Biochemist: A tyrosine on one of the target's helices lies in the binding site, along with a loop carrying neighbouring prolines and several charged side chains. The target is a winged helix-turn-helix transcriptional regulator from Bacteroidota, possibly just one domain of it.

Target sequence: MESFIFDHKVYYNPIEFAFAHIGGTWKMPILICLRDSGKRYGELKLAVPRITDKMLYTQLRELEGMGLLTRTVYQEKPPKVEYALTKKGQRALPVIDQLIQYGQELMSEVDLRILSHSELLKK

Starting design, an 88-residue minibinder: NEEEENAEAVVDLLIYYIALLEVLENGGELDEAEENLVKSIISHVEKYKDDFTPEQLEKLKSKYIEQLEKSKNPEVKKRIEKVLKLLQ

Structure prediction before any mutation:
């Protein structure tokens, strides 16, 4: 794999570059939430359990800056803020689906308990 | 009803503004669209504040007072104080 420089940073391979875009705890779950439709900030907050307001906003701004989603402010009264995937963001979904499938395979090899949605929303 | 929906929408926008204030607190910047949205939020708070339930109003005041107490950034403090004045 070839190393390269982008935006004054050295990347040692394409995998590192991909993780710079969609890696971390929150970016992939956020992208999945937007698969079928745009969503308002509050809808995303509900759909990604345990994320704080600061963290959700920071992740959304990073994803927007990388061109993976757009933020639209509808000039309604009062205004509404909506997030939606770009075509670039949509191209990440098949990769995330493969990671989910591999994760499910790994889960089948260990003892674990699946949490209900209501248990996830408990703090 | 429409009054309740508009009040809830403004409450949601004020919670969104808290996230923006935390970005500013940590040395970040708002883009032009976000600055324009902030102006719109302030204008709509003034228009709909009398439609907040007491519970909504107390929640908003508590969150903004908490942000004010934590803030070390004078410009962020000014923005928070402006909201608190409108909520009085």
């Amino acid at each position: 794999m070839e190393s390269f420089i982008f935006d004054h940073k050295v990347y040692y391979n394409p995998i590192e570059f991909a993780f710079a875009h969609i890696g971390g705890t929150w970016k992939m779950p956020i992208l999945i939430c937007l698969r079928d439709s745009g969503k308002r900030y509050g809808e995303l907050k509900l759909a990604v359990p345990r994320i704080t307001d600061k963290m959700l906003y920071t992740q959304l701004r990073e994803l927007e800056g990388m061109g993976l989603l757009t933020r639209t402010v509808y000039q309604e009264k009062p205004p509404k803020v909506e997030y939606a995937l770009t075509k670039k963001g949509q191209r990440a979904l098949p990769v995330i689906d493969q990671l989910i499938q591999y994760g499910q395979e790994l889960m089948s090899e260990v003892d674990l308990r699946i949490l209900s949605h209501s248990e996830l929303l408990k703090k | 009803n429409e009054e309740e929906e508009n009040a809830e929408a403004v409450v949601d926008l004020l919670i969104y503004y808290i996230a923006l204030l935390e970005v500013l607190e940590n040395g970040g910047e708002l883009d032009e669209a976000e600055e324009n949205l902030v102006k719109s939020i302030i204008s709509h708070v003034e228009k709909y504040k009398d439609d907040f339930t007491p519970e909504q109003l107390e929640k908003l005041k508590s969150k903004y007072i908490e942000q004010l107490e934590k803030s070390k950034n004078p410009e962020v403090k000014k923005r928070i104080e402006k909201v608190l004045k409108l909520l009085q």

How do they fit together?

Structural biologist: Every structure here, and every gain, loss or lack of change, is a computational estimate rather than a measurement. The binder's first helix runs from the target's loop prolines, P78 and P79, past Y41 to that tyrosine, Y57. Its second helix also meets Y57 and the loop. Each trial makes an edit to the working design, the best so far, and is compared with it.

Biochemist: What does H44N do in the binder's second helix?

Structural biologist: Predicted affinity increases greatly, and the edit is carried forward. Asparagine rests against target P78, as histidine did. Elsewhere, binder A9 gains contact with target K80, A19 with target D53, and D31 forms a salt bridge to target R61. The smaller side chain may let the whole binder settle more closely.

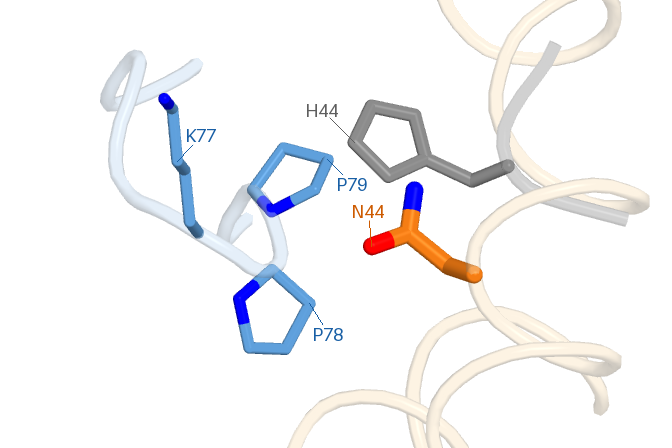
H44N beside target K77, P78 and P79, with the old side chain gray, the new one orange and target residues blue. Each close-up shows one of several predicted models, with close polar atoms joined by dashes; the discussion ignores those that don't recur across predictions.

Biochemist: And E8Q, in the first helix?

Structural biologist: It ranks far worse and is dropped. Glutamate only grazed target R40, and glutamine has no stable contact. The binder's D12, I18 and E22 also lose contacts with target R40, D53 and K54, respectively. Perhaps the negative charge helps position the helix near R40.

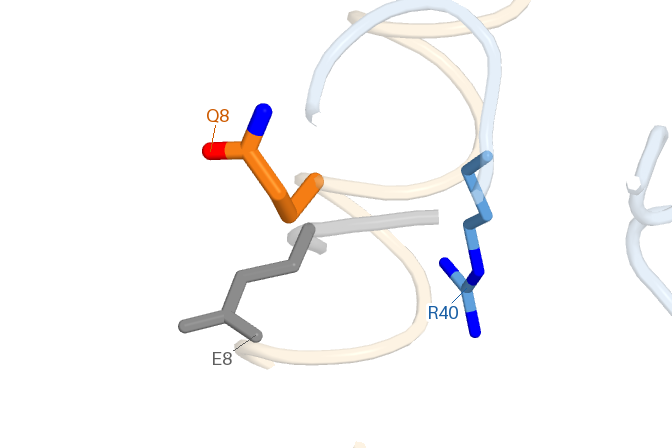
E8Q with target R40.

Biochemist: How does L37Y fare in the second helix?

Structural biologist: It is a much poorer predicted binder, so leucine stays. Leucine lay against target P79, whereas the tyrosine variant cannot be placed reliably. The ring may be too bulky, but there are no dependable contacts to confirm that.

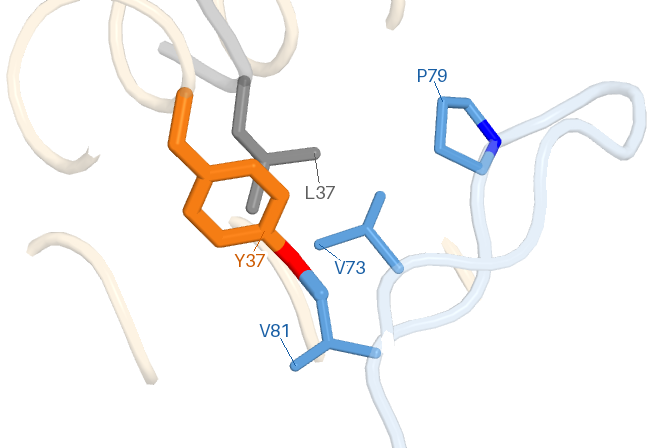
L37Y with target V73, P79 and V81.

Biochemist: What about L13F, in the first helix?

Structural biologist: Predicted affinity is far lower, and the edit is discarded. This leucine also sat against target P79, and again the variant's placement is uncertain. Phenylalanine remains hydrophobic, so size or shape is the likelier problem.

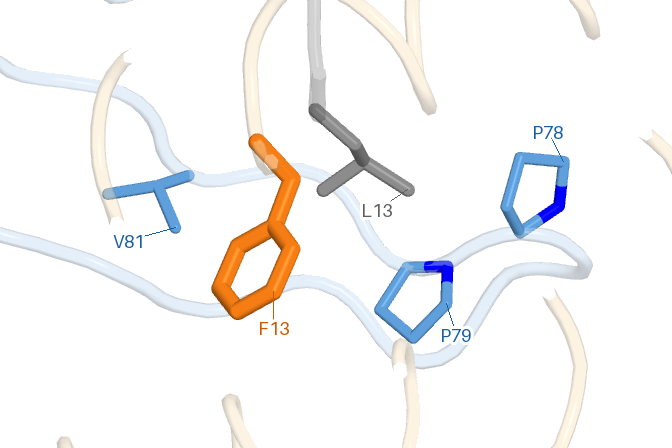
L13F with target P78, P79 and V81.

Biochemist: E34R reverses a charge in the second helix. What happens?

Structural biologist: It ranks much worse, and we keep glutamate, which lies against target Y57, hydrogen-bonds to it and forms salt bridges with target R61 and R71. The variant has no trustworthy binding arrangement. Repulsion from those arginines is a plausible cause.

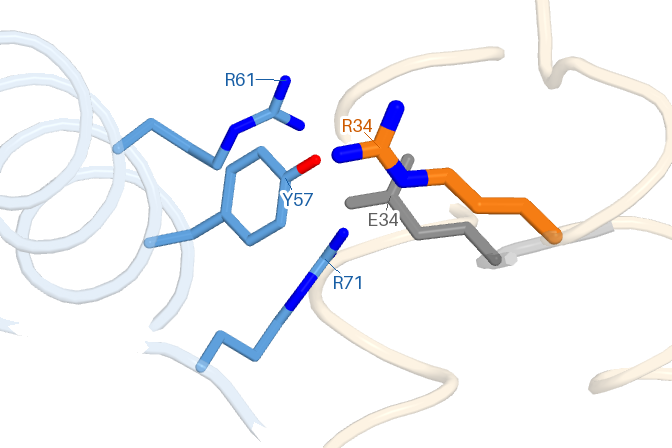
E34R with target Y57, R61 and R71, the variant laid onto the earlier design's pose.

Biochemist: And I15M, in the first helix?

Structural biologist: Predicted affinity decreases, so isoleucine remains. It packs against target Y41, while methionine merely brushes target Y41 and D53. Binder A9 also loses target K80. A compact, branched side chain seems to suit that ring better than a flexible one.

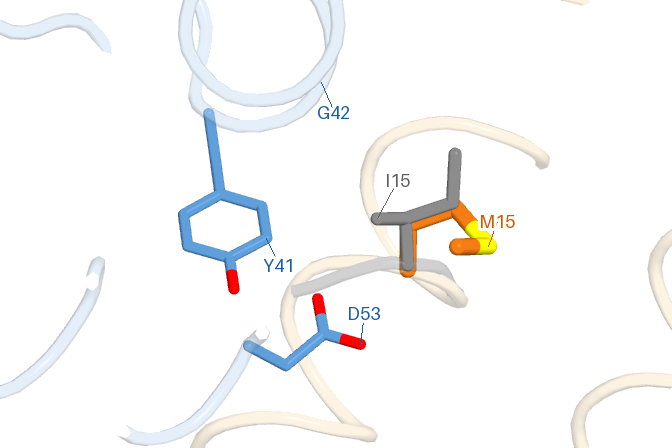
I15M with target Y41, G42 and D53.

Biochemist: What comes of N6Y, near the start of that helix?

Structural biologist: It is a far poorer predicted binder and is set aside. Tyrosine keeps asparagine's contact with target P78 and adds K77, while binder L37 gains target V81. But binder A9 loses target K80, E34 stops packing against target Y57, and K63 loses its salt bridge to target D53. The larger group may shift the binder.

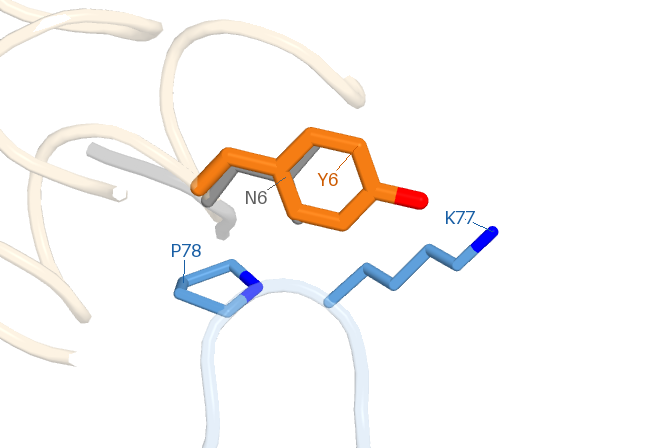
N6Y with target K77 and P78.

Biochemist: And N6I at the same position?

Structural biologist: It ranks worse, though less severely, and asparagine stays. Isoleucine still meets target P78, and binder L37 again gains target V81. However, binder A9 loses target K80, and binder I18 and A19 lose target D53. Both replacements suggest that extra hydrophobic bulk here disturbs the fit further along.

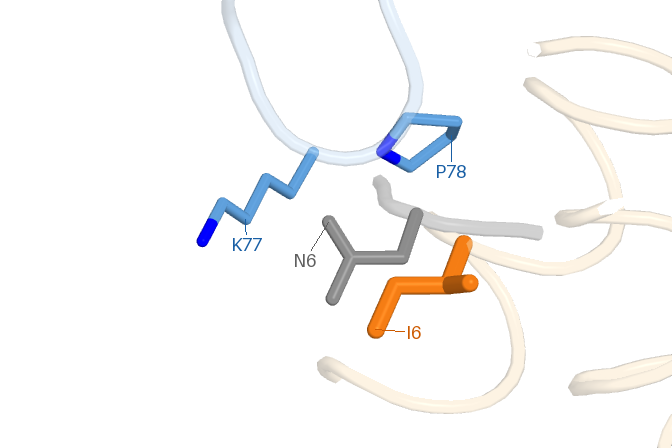
N6I with target K77 and P78.

Biochemist: What does N26E do at the other end of that helix?

Structural biologist: Predicted affinity is higher, and E26 joins the working design. Asparagine hardly reached target K54, but the longer, negative glutamate forms a salt bridge with it. That probably explains the gain, which comes despite binder N44 losing contact with target P78.

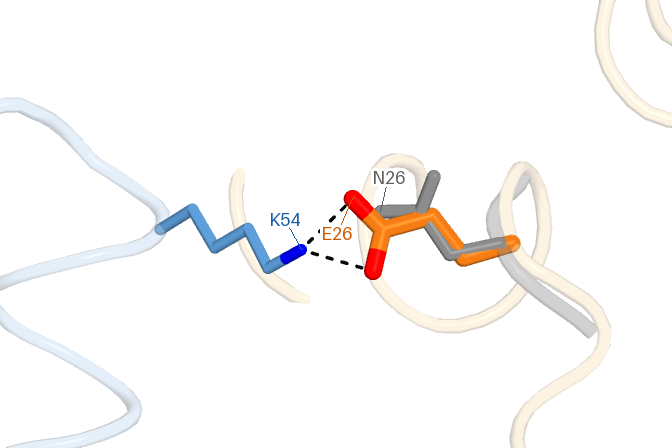
N26E with target K54.

Biochemist: How about K63E, in the third helix?

Structural biologist: It is a better predicted binder, so this edit is kept too. Lysine formed a salt bridge with target D53 but sat near the positive target K45. Glutamate removes that repulsion, yet gives up the bridge and lies near the negative D53. Relief near K45 may dominate, though the contacts do not settle it.

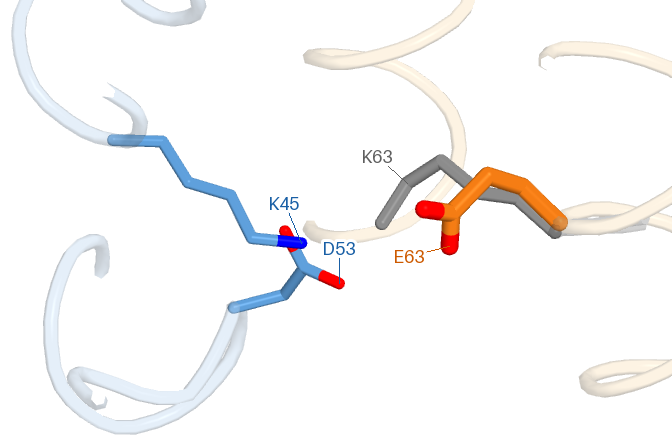
K63E with target K45 and D53.

Biochemist: And the opposite reversal, E22K, in the first helix?

Structural biologist: Predicted affinity decreases, and the edit is left out. Glutamate hydrogen-bonded to the backbone of target K54 despite sitting near target D53. Lysine instead lies against D53 and forms a salt bridge, and binder E63 is no longer close to D53. Those charges look more favorable, so the lost backbone bond may matter more.

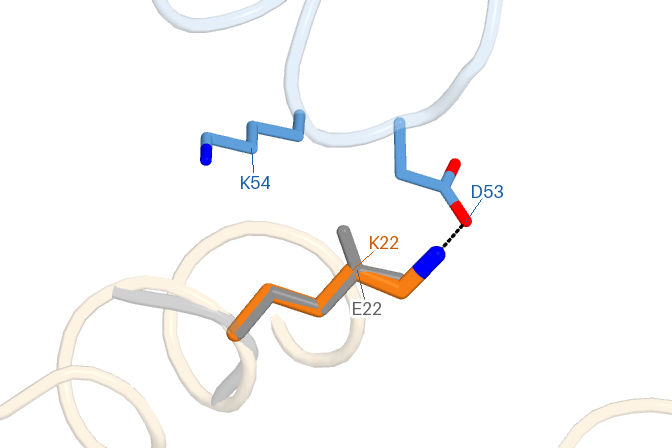
E22K with target D53 and K54.

Biochemist: What is the result of L20Y, also in the first helix?

Structural biologist: It ranks far worse, so leucine is retained. Tyrosine trades leucine's packing against target Y57 for a hydrogen bond to target R71. Binder N44 regains target P78, but D12, I18 and A19 lose target R40, D53 and Y41, respectively. The ring appears to unseat the helix.

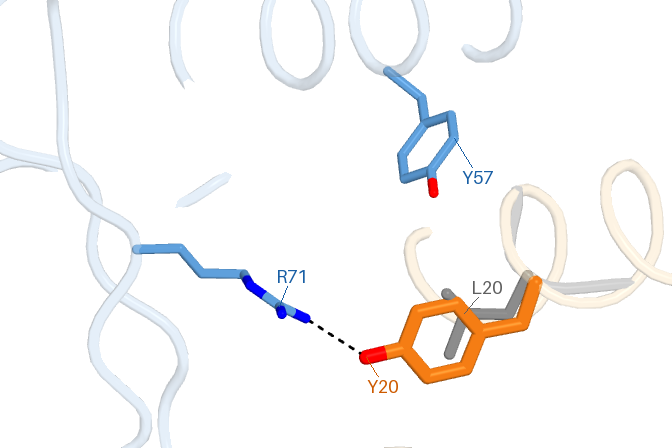
L20Y with target Y57 and R71, the old binder laid onto the new pose.

Biochemist: What about Y48I, in the second helix?

Structural biologist: Predicted affinity is much lower, and tyrosine stays. It rests on target P78 and hydrogen-bonds to the backbone of target K77, whereas isoleucine makes no lasting contact. Binder E34 gains packing with target R71 and N44 with target P78, but A9 loses target K80 and L37 loses target V73.

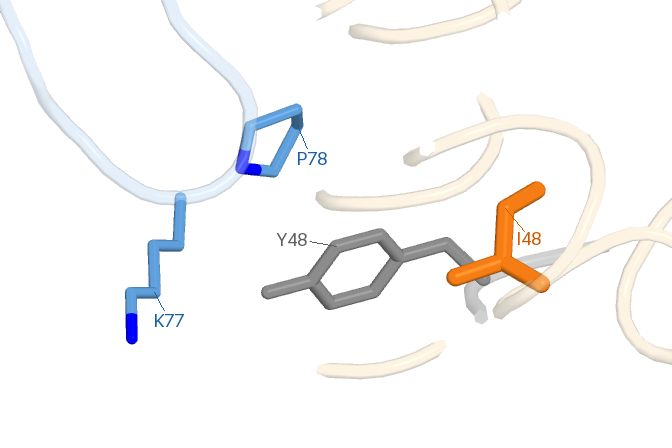
Y48I with target K77 and P78.

Biochemist: And Y48M?

Structural biologist: That too is a far poorer predicted binder and is dropped. Methionine finds no steady partner either. Binder N44 again meets target P78, but A9 and L37 suffer the same losses, and E34 stops packing against target Y57. Tyrosine's ring and hydroxyl probably secure the loop together, though neither edit separates their roles.

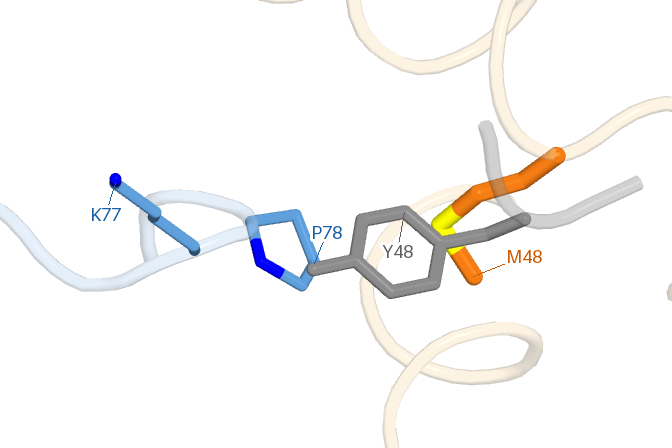
Y48M with target K77 and P78.

Biochemist: Back in the first helix, how does L20E do?

Structural biologist: Predicted affinity decreases sharply, so we keep leucine. Glutamate still touches target Y57, and binder N44 regains target P78. However, binder E34 loses its packing and hydrogen bond with Y57, and binder D31 loses its salt bridge to target R71. Like tyrosine, glutamate brings a polar group where a modest, nonpolar side chain seems preferred.

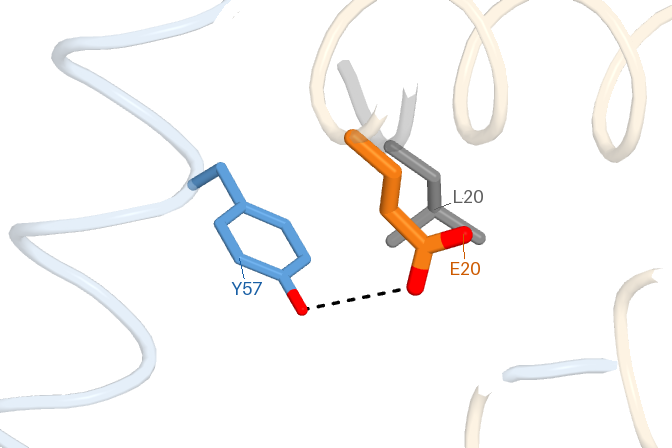
L20E with target Y57.

Biochemist: What happens with Y16L, a turn earlier?

Structural biologist: It ranks much worse and is not kept. Leucine preserves contact with target Y41, Y57 and V81 but loses tyrosine's hydrogen bond to target R71. The backbone of binder E29 gains a hydrogen bond to target R61, and binder N44 meets target P78 and P79. Meanwhile, binder A9, V23 and D31 lose target K80, Y57 and R61, respectively. Hydrophobic contact alone apparently cannot replace the ring and hydroxyl.

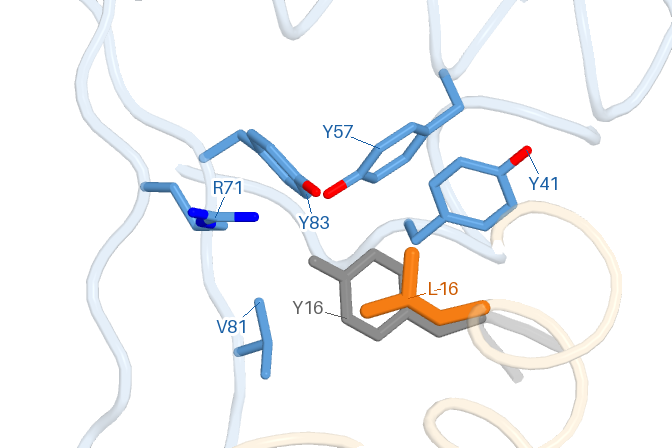
Y16L with target Y41, Y57, R71, V81 and Y83.

Biochemist: And L37M, in the second helix?

Structural biologist: Predicted affinity is far lower, so leucine remains. Both side chains touch target V73, P79 and V81, and binder N44 regains target P78, so the contacts do not explain the drop. Since tyrosine also fares badly here, leucine's particular shape may matter.

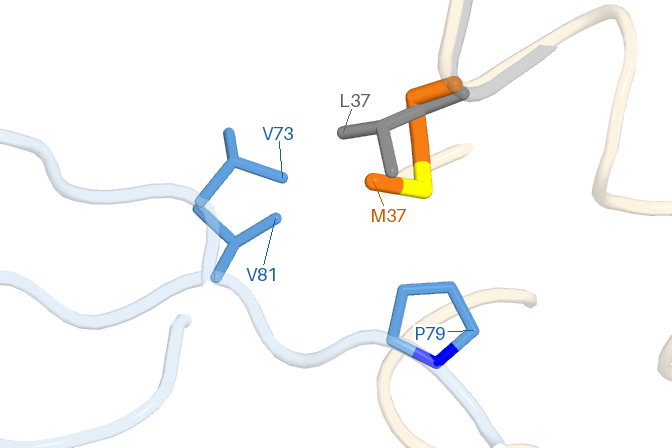
L37M with target V73, P79 and V81.

Biochemist: Which design comes out best overall?

Structural biologist: The one carrying H44N, N26E and K63E. It is a far better predicted binder than the starting design, and its interface is modelled with confidence.

Final sequence: NEEEENAEAVVDLLIYYIALLEVLEEGGELDEAEENLVKSIISNVEKYKDDFTPEQLEKLKSEYIEQLEKSKNPEVKKRIEKVLKLLQ

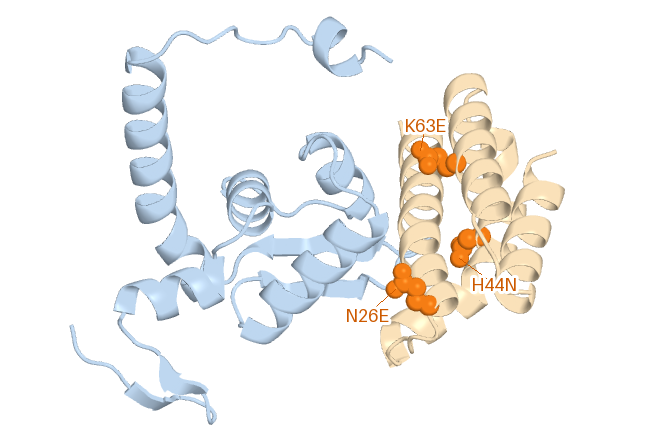
The whole final complex, with the target pale blue, the binder pale orange and side chains that differ from the start as orange spheres.

Biochemist: So what does this target want from a binder?

Structural biologist: The predictions favor closely fitted hydrophobic side chains: binder L13 and L37 against target P79, I15 against target Y41, and L20 against target Y57. They favor tyrosines that both pack and hydrogen-bond, with binder Y16 reaching target R71 and Y48 holding the target's loop at K77 and P78. Beside P78, asparagine is preferred at binder positions 6 and 44.

They also favor acidic side chains near the target's basic ones: binder D31 and E34 at target R61 and R71, E22 and E26 at target K54, and E8 near target R40. Glutamate is preferred at binder position 63, for less clear reasons.

What they disfavor on the binder is aromatic rings in place of those leucines, methionine at 15 or 37, replacing either interface tyrosine with an aliphatic residue, adding charge at 20, and giving up the acids at 8, 22 or 34. A new local contact is no guarantee of higher predicted affinity, especially when it costs contacts elsewhere.